The target is a putative pterin-4-alpha-carbinolamine dehydratase from Pseudomonadota. Its site consists of a stretch of helix and the loop that follows, and the binder is an antibody Fv with a heavy chain (HC) and a light chain (LC). All structures and binding effects described here are predictions, not measurements.

Target sequence: MMDTPLTQRRCHELHGAPDHLTQARVMELIGQLHPDWKLGPHGDAIVREFRFKKFHEGMMFANAVAWVAERENHHPELRLRYNSCAVHFRTHSVGGLSENDFICAAKIDALLAG

Starting design: VH: QVQLQESGPGLVKPSETLSLTCTVSGFINSKDALHWVRQAPGKGLEWLGVIIRRTITYYNTPFTSRLTISVDTSKNQFSLKLSSVTAADTAVYYCARGRNFLIEHWGQGTLVTVSS VL: EIVLTQSPDFQSVTPKEKVTITCRASQSVIFALHWYQQKPDQSPKLLIKHTDVLMSGIPSRFSGSGSGTDFTLTINSLEAEDAATYYCQQGYSKQPTFGQGTKLEIK

The predicted pose of the binder on its target:
């Protein structure tokens, strides 16, 4: 049975613990993202660092991420540096990762593909 | 059912380029991770590199100056080129398929001997 | 580079006994640890992905456990056909690595 591609899904309302993803599901979903996405050290977040030549490119990218986040009503932590932007997703209301983290990560991957 | 098969010369002279092709009997899709792994006689497995989603390459650090992995989706093939070979490059070479850095399916392997 | 160290390197085992193989990573790989079986003159075969997910067609006597840096492959009741070399592999970093292997032989 094949799931709908993450980029075609929409983030949904979360109801706490039932929306917390199992380890097996997290590993399946992270395999559907760009290989630069990594689990954080506690397995409760996903992170990808995006690199740019100039600061304004990172800032423009961060704004594009903000558009995705606002549309999906699911927001990352961003760490912007002079030639990089690290995007961190986690879902505090479930105490770890939810499907919304992966939906948003996949949509951010698509920003750079065109 | 997807199968992988390595092909190429079994004997390569020192200083020349080792060139192998892997034919995927199904379809190379946009989510495939296509790996090369080798095993020297009597030794363990050594990961060489991967091409992911047809375009993104990662190489094992010692091989970055000598190794090229490429894909030809029209032929359902991906290839390995390893330049400047020495006897230390004698091994069974496996092509493999998976997702990102998970290797799921392996070819049967082909022995490449580097000898003058 | 994330180094995977397996233990033991070699074990001679009586059929029907429980076998435990360990894999220790030099740094955390979270759950991105996979186990492969390689029989003599054959290609490796994926047994367990993501620490504990048993692949389709693999006998239920095989199981995996662990997290972070310490992982275990267990064969609950060894069969003669399980004589092989077993490798762990981390897929957490962009530089996947294999353990050195554990060879199981039947007494």
């Amino acid at each position: 049975m094949m799931d709908t591609p993450l980029t075609q899904r929409r983030c949904h309302e979360l109801h706490g613990a039932p929306d917390h993803l199992t380890q097996a599901r997290v590993m399946e979903l992270i395999g559907q993202l760009h290989p630069d996405w990594k689990l954080g050290p506690h397995g409760d977040a996903i992170v990808r660092e995006f690199r740019f030549k100039k600061f304004h490119e990172g800032m423009m990218f961060a704004n594009a991420v903000a558009w995705v986040a606002e549309r999906e009503n699911h927001h990352p932590e961003l760490r912007l540096r002079y030639n990089s932007c690290a995007v961190h997703f986690r879902t505090h209301s479930v105490g770890g990762l939810s499907e919304n983290d992966f939906i948003c990560a996949a949509k951010i991957d698509a920003l750079l593909a065109g | 059912q997807v199968q992988l098969q390595e092909s190429g010369p079994g004997l390569v002279k020192p200083s020349e380029t080792l060139s192998l092709t892997c034919t995927v009997s199904g379809f190379i899709n946009s989510k495939d991770a296509l790996h090369w792994v080798r095993q020297a006689p009597g030794k363990g497995l050594e990961w060489l590199g991967v091409i992911i989603r047809r375009t993104i390459t990662y190489y094992n650090t010692p091989f970055t100056s000598r190794l090229t992995i490429s894909v030809d989706t029209s032929k359902n093939q991906f290839s390995l080129k390893l330049s400047s070979v020495t006897a230390a490059d004698t091994a069974v070479y496996y092509c493999a398929r998976g997702r990102n850095f998970l290797i799921e399916h392996w070819g049967q392997g082909t022995l490449v001997t580097v000898s003058s | 580079e994330i180094v995977l160290t397996q233990s033991p390197d070699f074990q001679s085992v009586t059929p029907k006994e429980k076998v435990t193989i360990t894999c220790r990573a030099s740094q955390s790989v979270i759950f991105a640890l996979h186990w492969y079986q390689q029989k003599p003159d054959q290609s490796p075969k994926l047994l367990i992905k993501h620490t504990d997910v048993l692949m389709s067609g693999i006998p239920s006597r095989f199981s995996g456990s662990g997290s972070g840096t310490d992982f275990t492959l267990t064969i609950n009741s060894l069969e003669a056909e399980d004589a092989a070399t077993y490798y762990c592999q981390q897929g957490y970093s962009k530089q996947p690595t294999f353990g050195q292997g554990t060879k199981l032989e039947i007494k």

Numbering runs sequentially along each chain, and residues without an HC or LC label belong to the target. In the starting model, HC I52, I56, Y58, N100 and F101 gather around target P35. HC R53, HC N100 and LC Y92 form hydrogen bonds to the backbone of Q32, L33 and L39, respectively. LC F31 and LC H50 rest against the helix at M27, LC I30 lies against the loop, and LC K94 pairs with D36.

Round 1 combines HC R53S with LC H50F and ranks far lower than the starting design. The arginine, in CDR-H2, reaches the backbone of Q32, while the histidine, in CDR-L2, lies against M27. Serine is probably too short to make that hydrogen bond, and phenylalanine keeps a ring but gives up its polar nitrogens. The variant cannot be placed reliably on the target, so neither explanation can be checked.

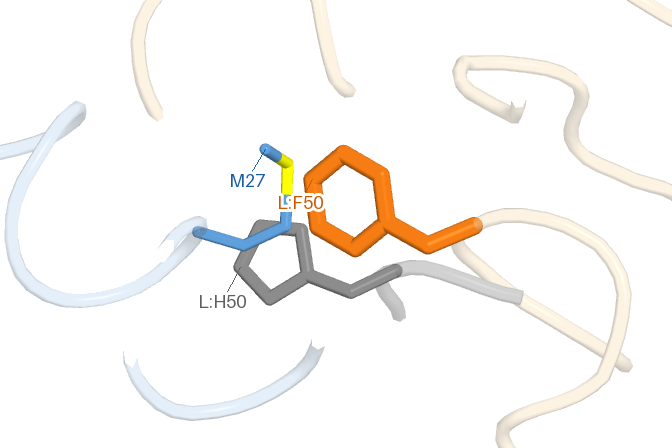
LC H50F beside target M27, with the old side chain in gray, the new one in orange and the target in blue. Each close-up shows one of several predicted models, with close polar atoms joined by dashes; only those that persist from model to model count as bonds in the text.

Round 2 pairs HC Y58I with LC H50F, a combination predicted to diminish binding sharply. HC Y58, in CDR-H2, leans on P35 and hydrogen-bonds to D36, and isoleucine has neither its ring nor its hydroxyl. Again no dependable complex emerges. LC H50F is common to both rounds, which casts suspicion on it without proving it responsible.

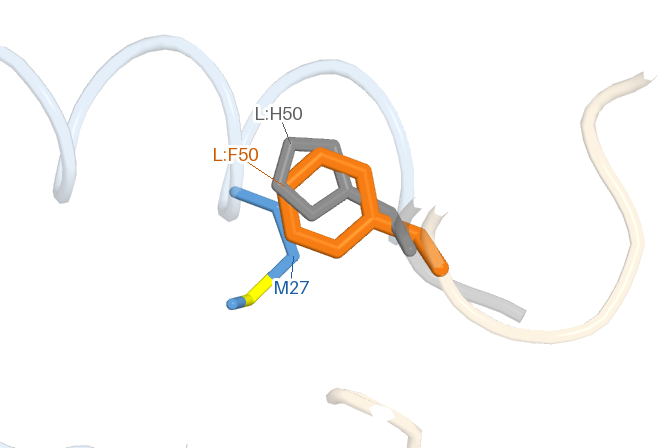
LC H50F and the neighboring target residue M27.

In round 3, LC I30L and LC Y92F are computed to be unfavorable. In CDR-L1, isoleucine touches both L39 and P41, whereas leucine, branched farther from the backbone, keeps only L39. In CDR-L3, phenylalanine loses the tyrosine's hydrogen bond to the L39 backbone and finds no lasting contact in its place. Either loss could loosen the hold on the target loop.

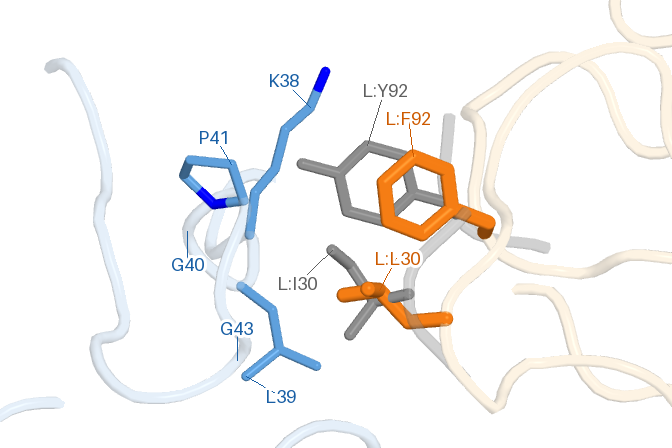
LC I30L and LC Y92F along target K38, L39, G40, P41 and G43.

Round 4 tries LC I30L with LC Y92P and is expected to reduce affinity greatly. Proline cannot reproduce the tyrosine's side-chain hydrogen bond to L39, and its constrained backbone may reshape CDR-L3. The complex is too uncertain for new contacts to be read, but with the same leucine present in round 3, proline appears more disruptive here than phenylalanine.

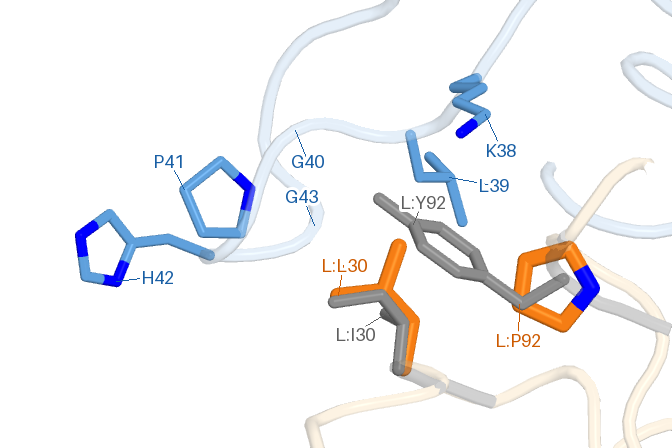
LC I30L and LC Y92P laid onto the earlier design's pose, near target K38, L39 and P41.

Round 5 introduces HC R99T and LC K94S, which together are predicted to boost binding. In CDR-H3, the long arginine only grazes G31 and Q32, while the compact threonine settles against G31, where the lack of a side chain allows a close approach. In CDR-L3, serine gives up the lysine's salt bridge to D36 and merely brushes K38, but LC Y92 gains a hydrogen bond from its backbone to K38. Removing a positive charge near that target lysine may help, although the two mutations cannot be credited separately. Both are carried forward in the best design so far.

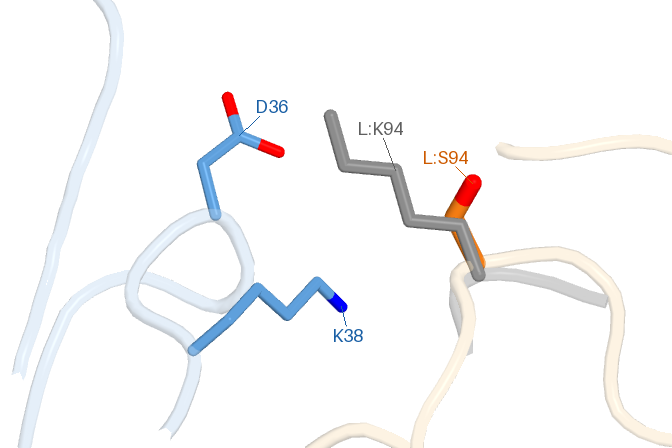
LC K94S next to target D36 and K38.

With HC N100Q and LC D52S, round 6 ranks lower than the best design so far. The CDR-H3 asparagine bonds to the L33 backbone and rests on P35. The longer glutamine keeps both contacts and adds bonds to the backbone of I30 and G31. Meanwhile, serine in CDR-L2 loses the aspartate's faint contact with Q23, and the bond from LC Y92 to K38 disappears. The added hydrogen bonds apparently do not repay these losses, or perhaps the cost of fixing a more flexible side chain in place.

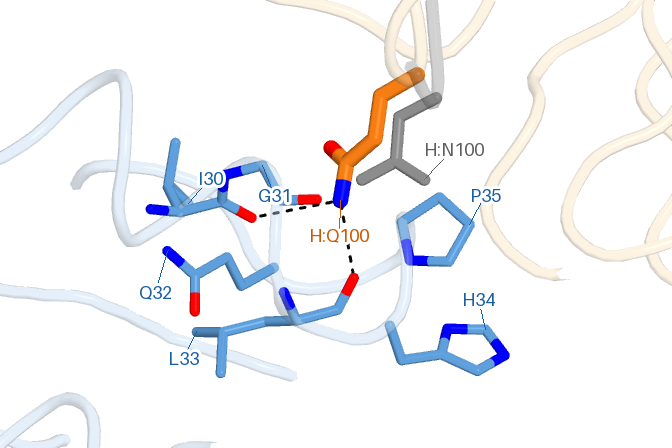
HC N100Q among target residues I30 through P35.

Round 7 makes the single mutation LC I30V, which is expected to enhance affinity. Valine lies against L39 and P41 just as isoleucine does, so the contacts do not explain the gain. It keeps the branch close to the backbone that leucine lacks, and being one carbon smaller it may fit the loop more comfortably. The valine joins the best design so far.

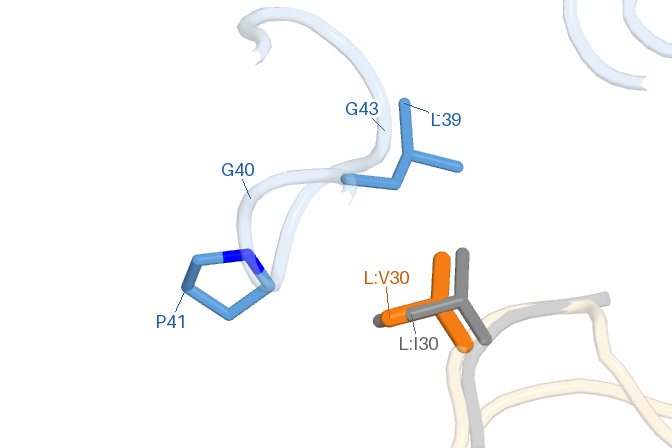
LC I30V facing target L39, G40, P41 and G43.

HC N100E, alone in round 8, is computed to be strongly unfavorable. Glutamate touches G31 and P35, but the asparagine's hydrogen bond to the L33 backbone is gone. The end of a helix exposes carbonyl oxygens that need hydrogen-bond donors. An amide can serve them, whereas a charged carboxylate cannot donate and is probably repelled.

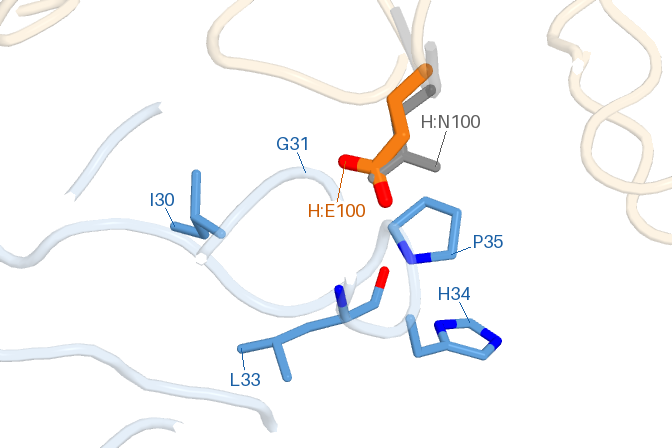
HC N100E near target I30, G31, L33, H34 and P35.

Round 9 brings HC R53Y together with LC S94A and ranks far lower. In the best design so far, the arginine bonds to the backbone of both Q32 and L33, and tyrosine retains only the L33 bond. Alanine loses the serine's light touch on K38. Other contacts vanish too: HC I56 with P35, the HC N100 bond to L33, and LC F31 with M27. Such scattered losses suggest that the whole Fv shifts, perhaps to accommodate the rigid ring.

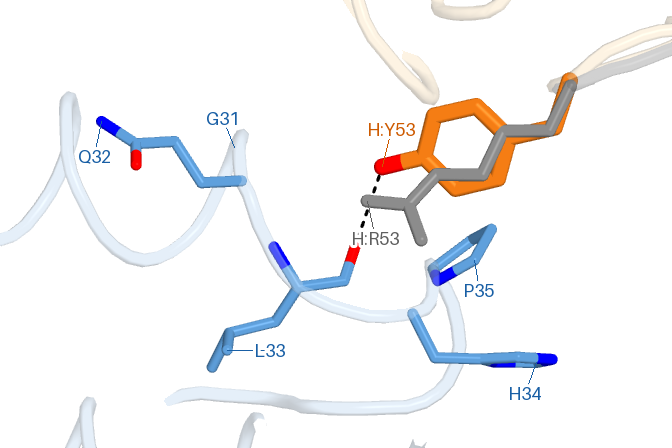
HC R53Y alongside target residues G31 through P35.

In round 10, HC N100M and LC Y92Q are predicted to diminish binding severely. Methionine has no side-chain donor to offer the L33 backbone. Glutamine replaces a tyrosine that by now lies against K38 as well as bonding to K38 and L39. No trustworthy arrangement is found for the variant, plausibly because each chain has an anchor to the target backbone altered at once.

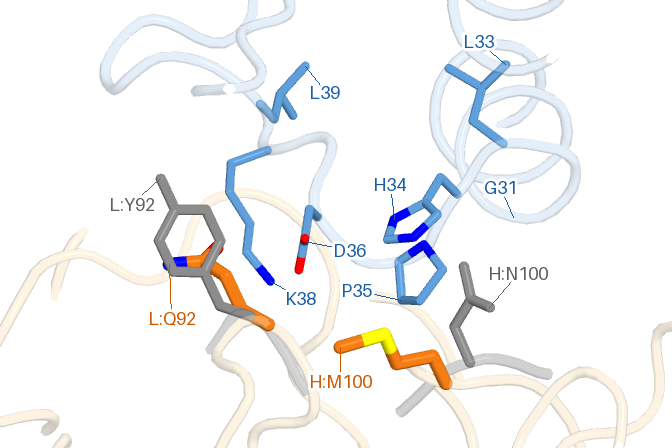
HC N100M and LC Y92Q superimposed on the earlier design's pose, with target L33, P35, K38 and L39.

Round 11 combines the reversion LC V30I with LC Y92N, and the pair is expected to reduce affinity substantially. Isoleucine still meets L39 and P41, but asparagine only skims K38 and makes none of the tyrosine's hydrogen bonds. Round 7 implies that the reversion carries some cost. The rest probably comes from a side chain too short to lie along K38 and reach L39.

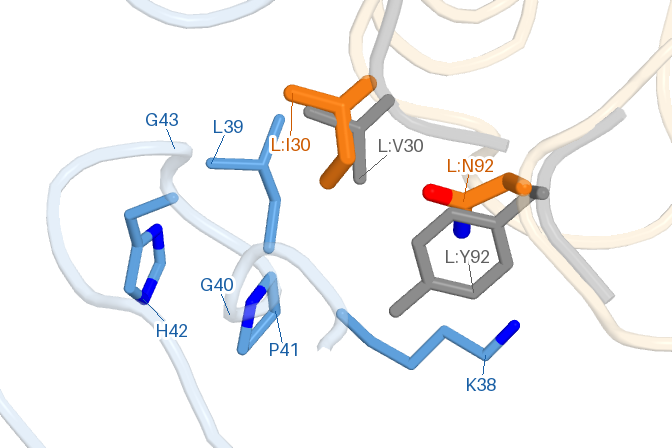
LC V30I and LC Y92N beside target residues K38 through G43.

Round 12, with the reversion HC T99R and the mutation HC N100Q, ranks lower. Arginine gives up the threonine's fit against G31 and holds no stable contact. Glutamine again bonds to the backbone of I30, G31 and L33. As in round 6, a richer set of hydrogen bonds does not yield a better design, though neither round tests glutamine by itself.

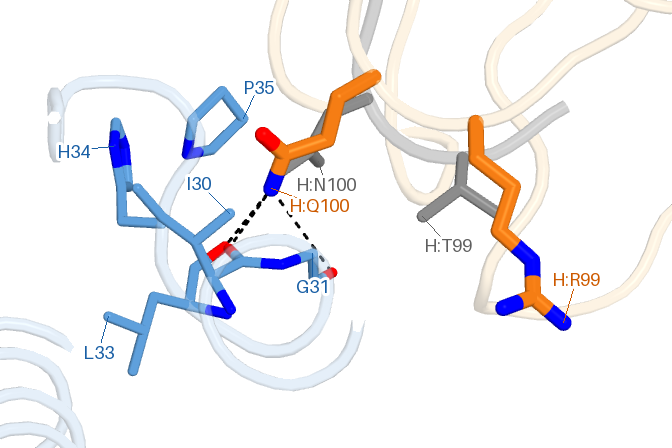
HC T99R and HC N100Q near target I30, G31, L33 and P35.

Round 13 introduces LC F31W and LC S94N and is computed to be favorable. In CDR-L1, phenylalanine covers Q23, M27 and L39. The larger tryptophan keeps these contacts, extends to V26 and G43, and adds a hydrogen bond to Q23, so its broad ring seems well suited to the surface between helix and loop. Asparagine bonds to both D36 and K38, where serine hardly reaches K38, consistent with an amide's ability to donate and accept. The framework residue LC K49 also gains a salt bridge to E28. Both mutations enter the best design so far, their individual shares unresolved.

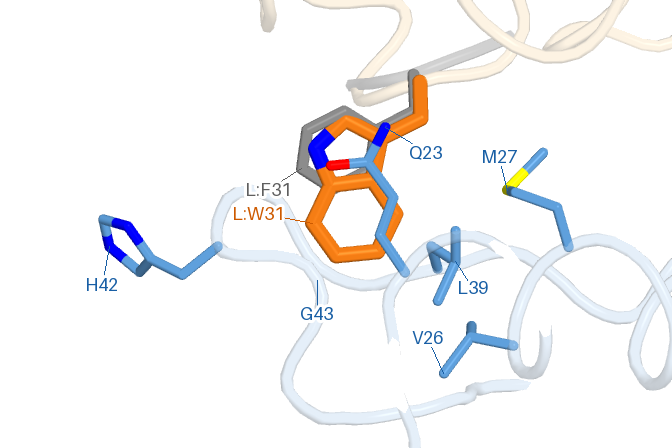
LC F31W among target Q23, V26, M27, L39, H42 and G43.

In round 14, HC F101I and LC H50I rank far lower. The phenylalanine in CDR-H3 sits against P35 and the histidine against M27. Flat aromatic rings often pair well with proline and methionine, and branched isoleucine may be a poor substitute in either place. The variant's position on the target is too uncertain to show which matters more.

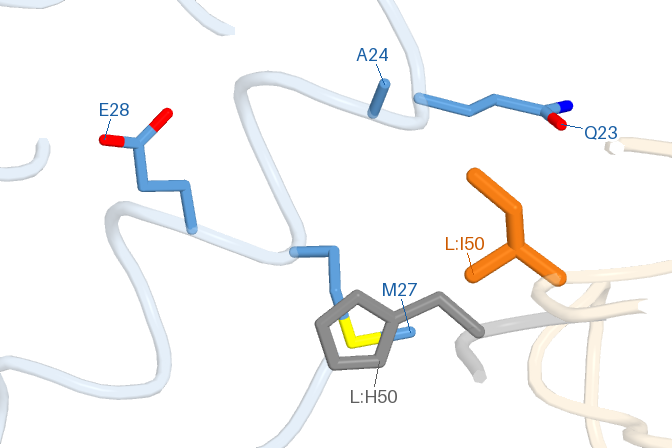
LC H50I opposite target Q23, A24, M27 and E28.

Round 15 pairs HC R53N with HC F101D and is expected to reduce affinity by a wide margin. Asparagine makes neither of the arginine's bonds to Q32 and L33. Aspartate leaves P35 and only glances off M27, and its charge probably suits this nonpolar spot poorly. Also lost are the HC T99 contact with G31, the HC N100 bond to L33 and the LC K49 salt bridge, which suggests a broad loosening of the interface.

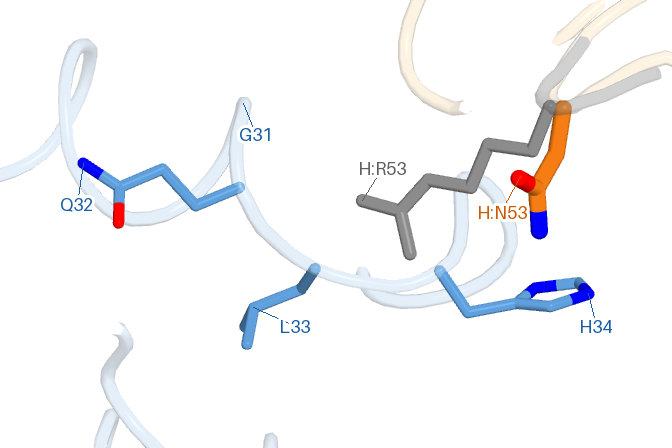
HC R53N beside target G31, Q32, L33 and H34.

HC N100M and LC H50M, in round 16, are computed to be highly unfavorable. Flexible, nonpolar methionines replace both the amide that bonds to L33 and the ring that rests on M27. No reliable complex is obtained, but the missing donor at HC position 100 fits the pattern of rounds 8 and 10.

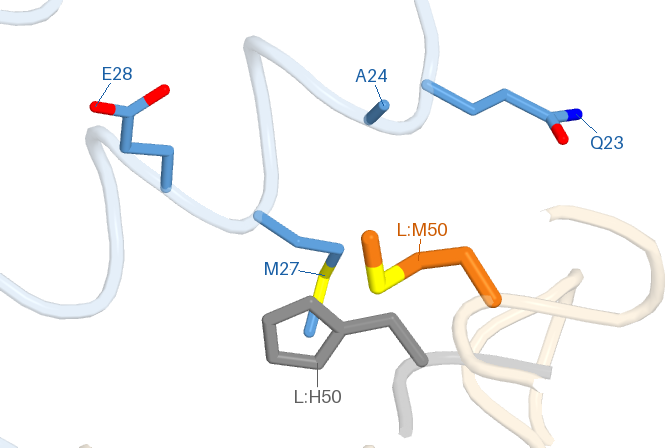
LC H50M near target Q23, A24, M27 and E28.

Round 17 tests HC Y58N with LC S93Q and ranks about the same as the best design so far. Asparagine loses the tyrosine's contact with P35 and its bond to D36, while glutamine in CDR-L3 brushes K38 much as serine does. The tyrosine therefore seems dispensable in this setting, perhaps because other residues surround P35 and LC N94 also engages D36. Neither mutation is kept.

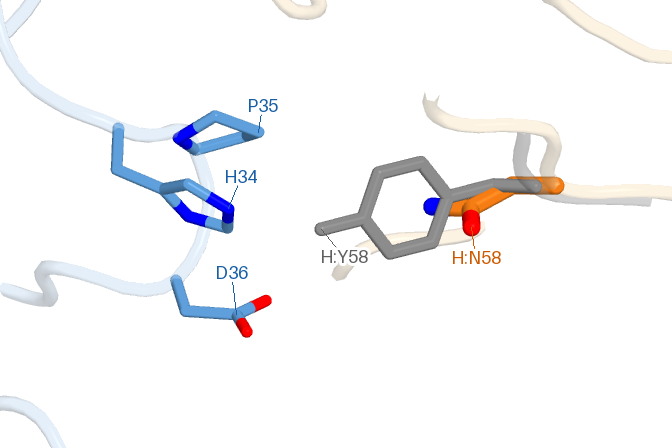
HC Y58N next to target H34, P35 and D36.

The best design overall is that of round 13, which differs from the start by HC R99T, LC I30V, LC F31W and LC K94N. It ranks far higher than the starting design, and its interface is predicted with confidence.

Final design: VH: QVQLQESGPGLVKPSETLSLTCTVSGFINSKDALHWVRQAPGKGLEWLGVIIRRTITYYNTPFTSRLTISVDTSKNQFSLKLSSVTAADTAVYYCARGTNFLIEHWGQGTLVTVSS VL: EIVLTQSPDFQSVTPKEKVTITCRASQSVVWALHWYQQKPDQSPKLLIKHTDVLMSGIPSRFSGSGSGTDFTLTINSLEAEDAATYYCQQGYSNQPTFGQGTKLEIK

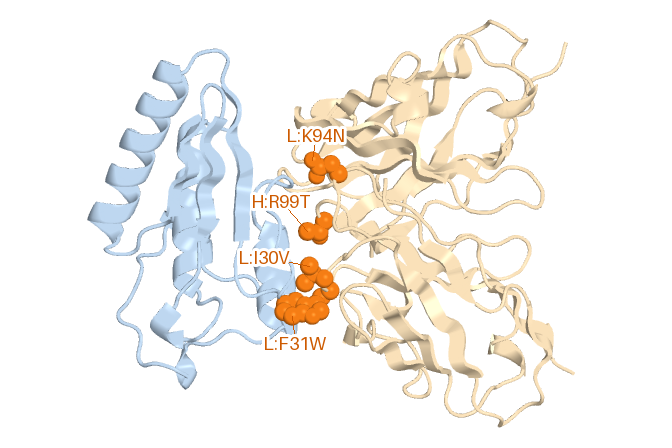
The whole final complex, with the target in pale blue, the binder in pale orange and the side chains that differ from the start as orange spheres.

Against this target, the predictions favor hydrogen bonds to exposed backbone combined with close packing on P35, M27 and L39. The backbone bonds come from a long donor at HC R53, a short amide at HC N100 and a hydroxyl-bearing ring at LC Y92. Nonpolar HC I52, I56 and F101 enclose target P35, while HC Y58 appears more open to change. The light chain does best with a small branched residue at LC V30 and a broad aromatic one at LC W31, with LC H50 left against M27 and LC K49 paired with E28. Compact, neutral HC T99 and LC N94 are preferred to the original long, positive side chains.

The predictions argue most directly against a negative charge at HC position 100. With less certainty, because those mutations come in pairs, they also discourage lengthening that side chain or replacing HC R53, HC F101, LC H50 or LC Y92. Added contacts are favored where they leave the existing backbone hydrogen bonds intact.